Student: The target is a nucleotide-binding universal stress protein of the UspA family, from Halobacteria.

Target sequence: MYESILVPVDGSEPSDAAVEHACSIAGGDDATVHLVHAVEHPDRGMMGGRVPETIIDELWQEGEDVVEAAAETVRDAGLHAETVVVEGSAPEEIGDYAETHDVDLVVMGTHGRSGLERYLLGSTTERTIRTVHRPMLTVESPP

Starting minibinder: LPRPAVRNGYPFRLPGVRLYWALDEAALSERSIETLASIVRKYGMKPVEPEPDYTPEQERIYRRIVERVLARLQ

Co-folded model of the target and the binder:
Amino acid sequence: MYESILVPVDGSEPSDAAVEHACSIAGGDDATVHLVHAVEHPDRGMMGGRVPETIIDELWQEGEDVVEAAAETVRDAGLHAETVVVEGSAPEEIGDYAETHDVDLVVMGTHGRSGLERYLLGSTTERTIRTVHRPMLTVESPP
Amino acid sequence: LPRPAVRNGYPFRLPGVRLYWALDEAALSERSIETLASIVRKYGMKPVEPEPDYTPEQERIYRRIVERVLARLQ
């Protein structure tokens, strides 16, 4: 029985499918689904290397909207939802979160917003598989 | 000091759904095997053969994972 499931989300169809799979797998109304979104932005400064503040704010707001929409799905399924938006590399932040919170399972889409061929893993997913030391389920479509 | 990369395998899968797990001794714990068995049962997954490029130690662990998961399904 799964008490803690981590679902990285980016608003894509495979990400939405991952949320649905997590809700289907969860072991009961005491289970928690953790929705995480990593805000990735390059820091390429000659003078401090900063992305403009308005762009950072927009990326952050998009991340918050994504995790909250996913949390609505989880709560509609009668489960506990936790939402987290973090700044950093997605594979690293997903791995750190999974270890810190001792999650039972990671459920992730096979690709993100890029719309890759459905038989191929996206680069973020492939890197996450190599980084996370928890069981990981990859999905491309709803259950 | 060497830092060997943890290699993940996918000893159980079906089209569109793959279950990944680390190929090291931690994967053989009771908690790990129970987690894997739950997923395999829920999805009706089938075991697959190890990849040809696994080291002998990785292949040994892969086969033990499959063995223990299948025992839990009985």

Tutor: All structures and binding effects here are computed, not measured, and may be mistaken.

Student: Would the binder's S32N variant bind better or worse than the starting design?

Tutor: Better, by prediction. S32, in the binder's first helix, has no lasting contact, whereas the longer asparagine reaches target P135. Nearby, binder R31 and S38 gain hydrogen bonds to the target's V103 backbone and Y2, respectively. This becomes the running best.

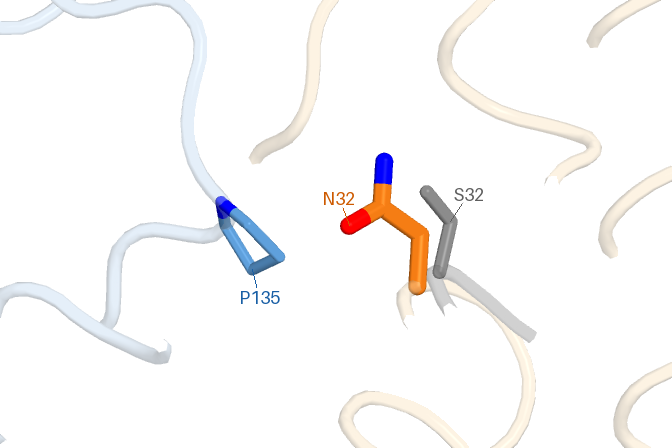
S32N beside target P135, with the old side chain gray, the new one orange and the target blue. Each close-up shows one of several predicted models, with close polar atoms joined by dashes; a bond that most other predictions lack is treated as absent in the text.

Student: Does R3A weaken binding?

Tutor: Yes, predicted binding weakens, so R3 stays. This loop arginine forms a salt bridge with target E99, hydrogen-bonds to the G95 backbone and rests against T131. Alanine, short and uncharged, keeps none of that.

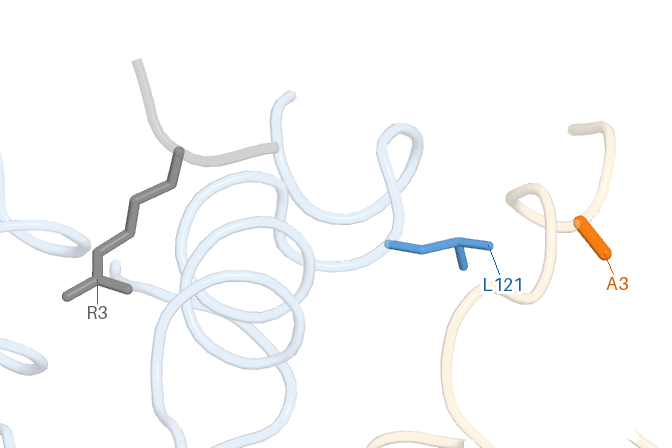
R3A with target L121, the old binder overlaid on the new pose.

Student: Would N32Q disrupt binding?

Tutor: Yes, modelled binding suffers, and N32 stays. Glutamine still meets target P135, but binder R31 loses its bond to target V103, and binder T35 leaves target L105. The extra length may nudge the helix.

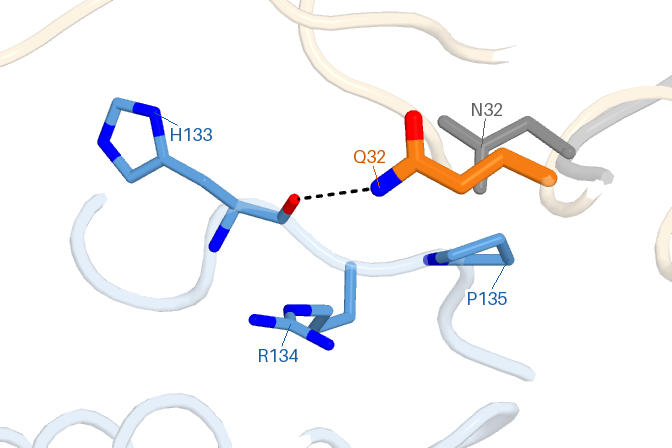
N32Q with target H133, R134 and P135.

Student: Would A5S, N8Q and K42H together bind better or worse than the running best?

Tutor: Better, as modelled, and all are kept. In the loop, Q8 retains contact with target I129 and adds hydrogen bonds to the I129 and V132 backbones, perhaps through its longer reach. Binder position 5 only grazes target R130 either way. On the helix, H42 keeps lysine's contacts with target S24 and I25, except the bond to the S24 backbone. No edit can be credited alone.

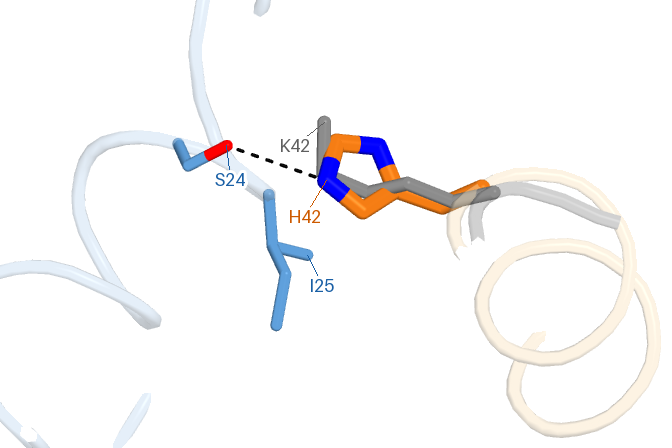
K42H with target S24 and I25.

Student: Does T35M weaken binding?

Tutor: Yes, the predicted loss is large, so T35 stays. This helix threonine sits against target L105 and P135, while methionine lies against Y2 and D104 instead. The binder's distant R3 and Q8 also lose polar contacts, suggesting that the longer side chain shifts the whole binder.

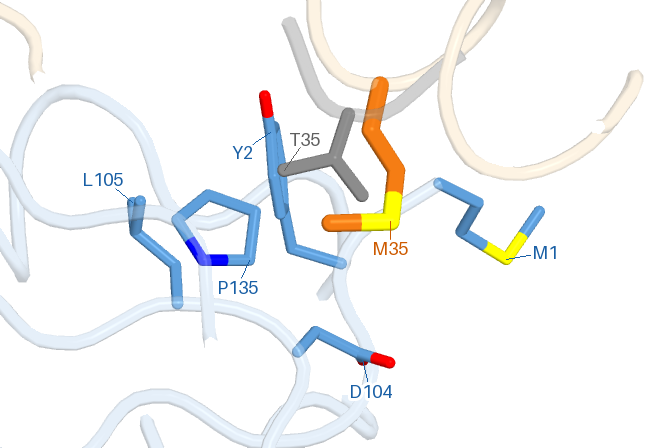
T35M with target M1, Y2, D104, L105 and P135.

Student: Would L19V disrupt binding?

Tutor: Yes, it is expected to bind worse, and is dropped. From the binder's strand, leucine makes hydrophobic contact with target L137. Valine, probably too short, only brushes M136 and L137.

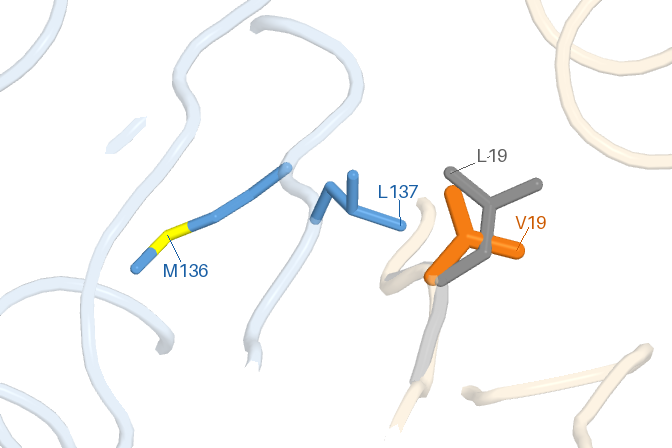
L19V with target M136 and L137.

Student: Would W21S with R64E bind better or worse?

Tutor: Better, by prediction, and both carry forward. Serine gives up the loop tryptophan's contact with target P135, and position 64, in the binder's second helix, has no stable contact either way. Binder T35 and I39 gain contacts with target Y2. Removing the bulky ring might let the first helix settle, but the charge reversal could also matter.

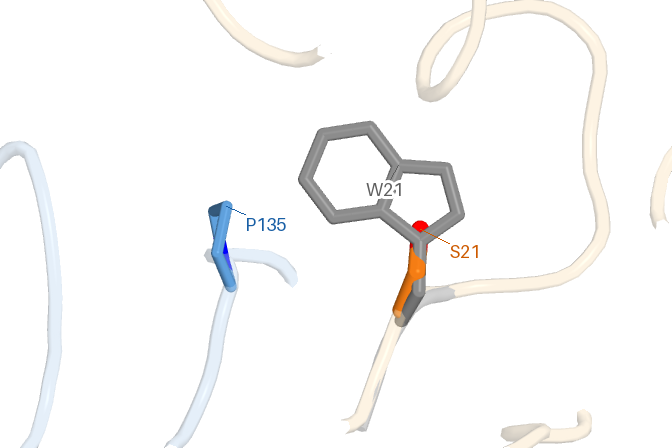
W21S with target P135.

Student: Does A22P with A26G weaken binding?

Tutor: No, computed binding looks unaffected, and neither loop edit is kept. Unlike alanine, P22 leans against target H133 and R134, while binder position 26 stays clear of the target. Added contact need not bring a net gain.

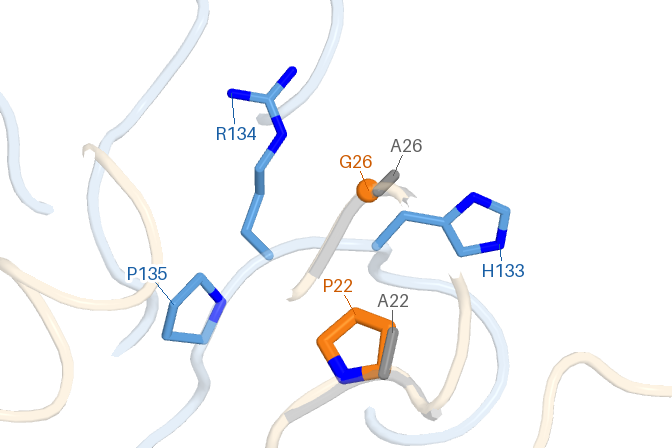
A22P and A26G with target H133, R134 and P135.

Student: Would S5A, Q8N and S21W disrupt binding?

Tutor: Yes, severely in the prediction, so these reversions are discarded. N8 loses glutamine's bonds to the target's I129 and V132 backbones, A5 no longer grazes target R130, and binder position 21 has no lasting contact either way. This fits a role for glutamine's reach without isolating it.

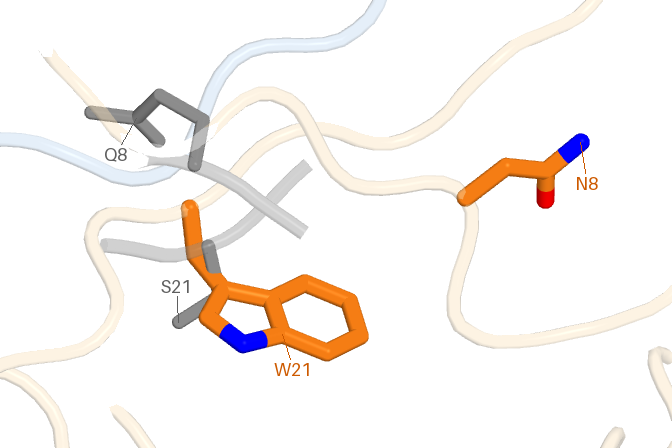
Q8N and S21W, the old binder overlaid on the new pose.

Student: Would R3P, P4E and I39V bind better or worse?

Tutor: Neither; the design is predicted to bind about the same, and the running best stands. The loop edits lose contacts with target E99 and H133. On the helix, V39 keeps target Y2 and L105 but loses I25. The contacts don't explain why this is tolerated, but R3 is evidently not always essential.

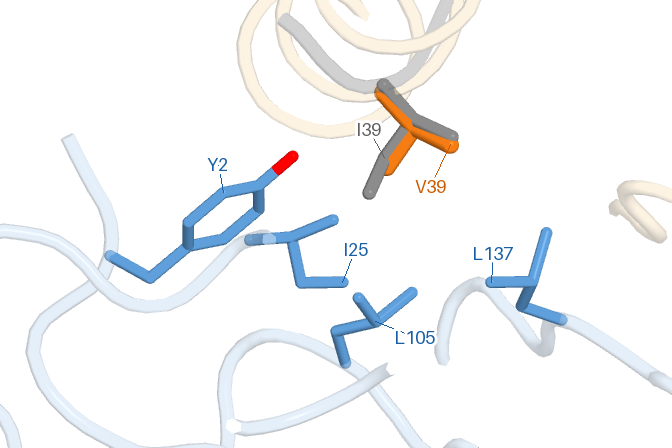
I39V with target Y2, I25, L105 and L137.

Student: Does V17S with I39R weaken binding?

Tutor: Yes, predicted binding falls sharply, and both are dropped. Beforehand, the strand's V17 touches target L137 and V139, and binder I39 nestles among target Y2, I25 and L105. The new design cannot be placed reliably, so its contacts are unknown. A hydroxyl and a charge plausibly suit these hydrophobic patches poorly.

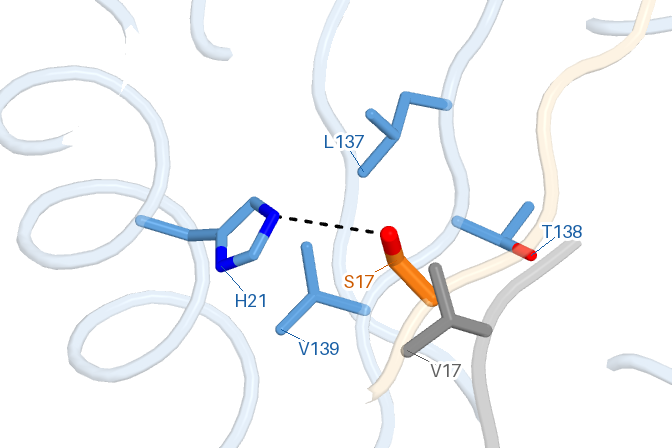
V17S with target H21, L137, T138 and V139.

Student: Would R3G, G16S and R18L disrupt binding?

Tutor: Yes, greatly, as modelled, so none is kept. G3 loses arginine's contacts with target E99 and H133. Binder positions 16 and 18 retain their backbone bonds to target E140 and T138. Loop flexibility or lost positive charge near an acidic target might contribute, but the cause is unresolved.

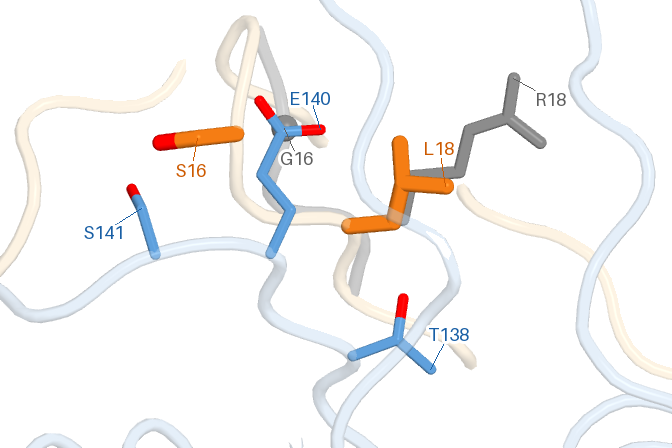
G16S and R18L with target T138, E140 and S141.

Student: Would R31Q, S38N and I39D bind better or worse?

Tutor: Far worse, by prediction, and these helix edits are dropped. In the running best, R31 forms salt bridges with target D102 and D104, and binder S38 hydrogen-bonds to target Y2. No trustworthy arrangement emerges for the variant, but glutamine cannot form salt bridges, and aspartate would bring charge to the hydrophobic patch that I39 covers.

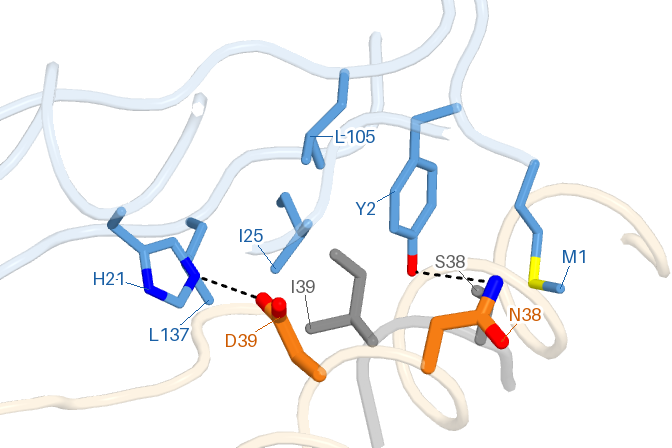
I39D and S38N with target M1, Y2, H21, I25, L105 and L137.

Student: Do Y10L, A22P and D24V weaken binding?

Tutor: No, they strengthen predicted binding, and all three loop edits carry forward. P22 again meets target H133 and R134, and binder R3 gains contact with target G95. Binder positions 10 and 24 have no stable contact before or after. Since A22P brings no gain alongside A26G, proline cannot simply take the credit; the others may shape the loops.

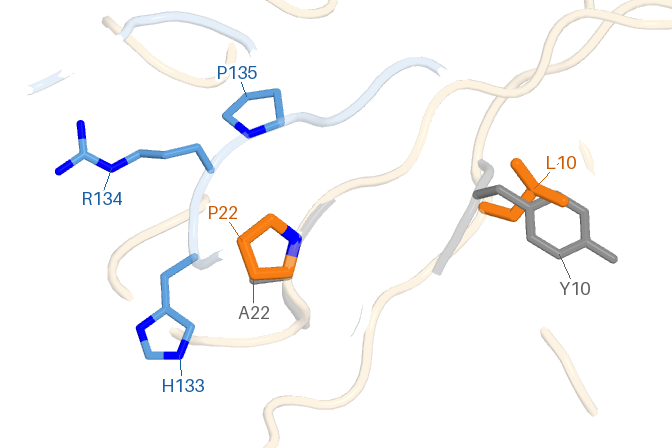
A22P and Y10L with target H133, R134 and P135.

Student: Would R3Q, L36V and Y43W disrupt binding?

Tutor: Yes, the computed loss is large, and the running best stands. Q3 loses arginine's network, which now spans target E92, G95, D96, T131 and H133. On the helix, V36 still touches target P135, while W43, lacking tyrosine's hydroxyl, loses the hydrogen bond to target H21 and the contact with L137. The damage could come from either region.

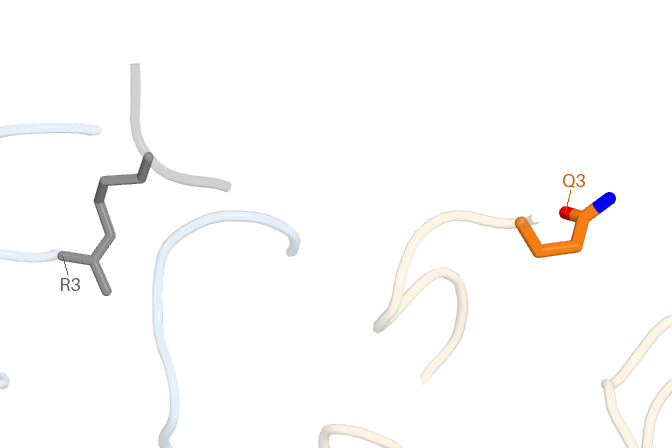
R3Q, the old binder overlaid on the new pose.

Student: Would V6I, E34M and L36A bind better or worse?

Tutor: Much worse, as modelled, so none is kept. The loop's V6 shares a backbone bond with target R130 and touches H133, whereas I6 only skims E126 and R130. Binder R3 also loses contacts. On the helix, the small A36 scarcely reaches target P135, which leucine lies against, and M34 adds only a faint touch of target M1.

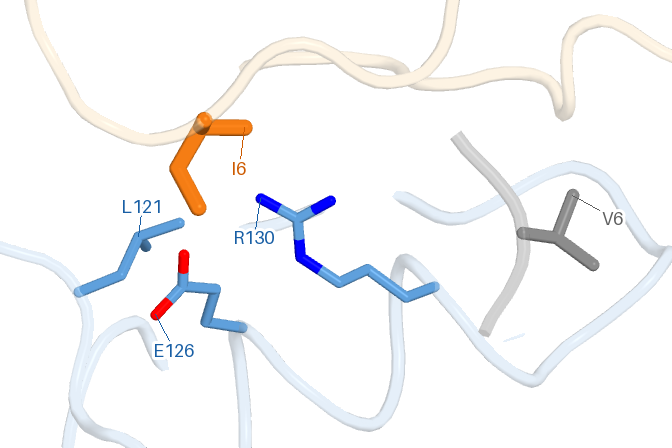
V6I with target L121, E126 and R130, the old binder overlaid on the new pose.

Student: Does T35A weaken binding?

Tutor: Yes, it is predicted to, so T35 stays. Alanine remains against target Y2 and gains a backbone hydrogen bond to it, but loses L105 and P135. Methionine loses these too, suggesting that threonine's size and branched shape suit this spot.

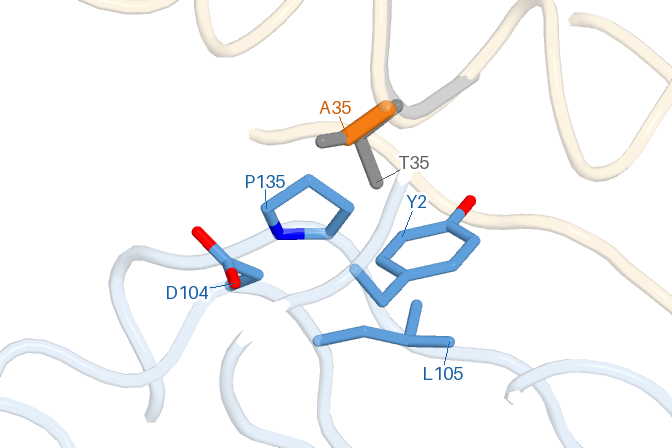
T35A with target Y2, D104, L105 and P135.

Student: Would G16D, V17I and P50D disrupt binding?

Tutor: Yes, expected binding drops steeply, and all are discarded. D16 keeps the backbone bond to target E140, I17 keeps target L137, and binder loop position 50 stays out of contact. Binder R3, however, loses target E92 and G95. Aspartate may repel E140, or the loop may need glycine's flexibility; neither idea is tested alone.

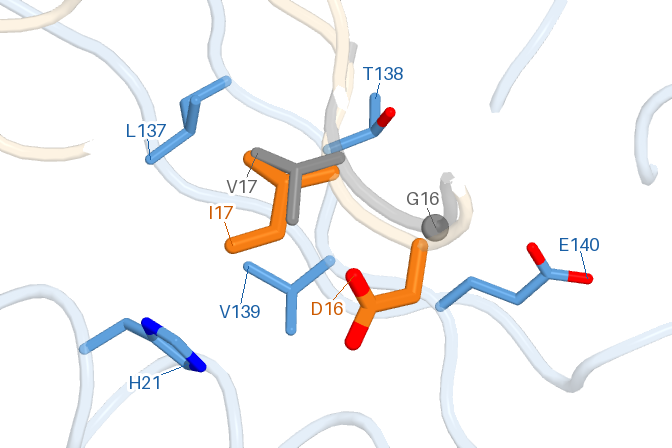
V17I and G16D with target H21, L137, T138, V139 and E140.

Student: Which design is best overall?

Tutor: The one carrying A5S, N8Q, Y10L, W21S, A22P, D24V, S32N, K42H and R64E. It is predicted to bind far better than the start, with a confidently modelled interface.

Its sequence: LPRPSVRQGLPFRLPGVRLYSPLVEAALSERNIETLASIVRHYGMKPVEPEPDYTPEQERIYREIVERVLARLQ

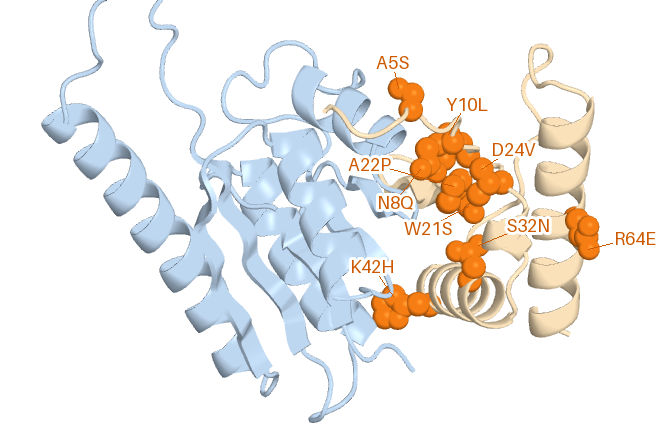
The final complex, with the target pale blue, the binder pale orange and side chains changed from the start as orange spheres.

Student: What does this target want from a binder?

Tutor: The predictions favor backbone pairing of binder G16, R18 and Y20 with target E140, T138 and M136, plus hydrophobic side chains at 17 and 19 covering target L137, with leucine preferred at 19.

Along the binder's helix, they favor a positive R31 beside target D102 and D104, N32 and L36 against target P135, threonine at 35, and a branched hydrophobic residue at 39. S38, H42 and Y43 supply hydrogen bonds to target Y2, S24 and H21. In the binder's early loop, the favored design has V6 and Q8 bonding to the target's backbone, and arginine at 3, though one combination does without it.

They argue against shortening L19, lengthening N32, and replacing T35 with something smaller or longer. Less certainly, because those edits come in groups, they discourage replacing G16 or putting charge at 39.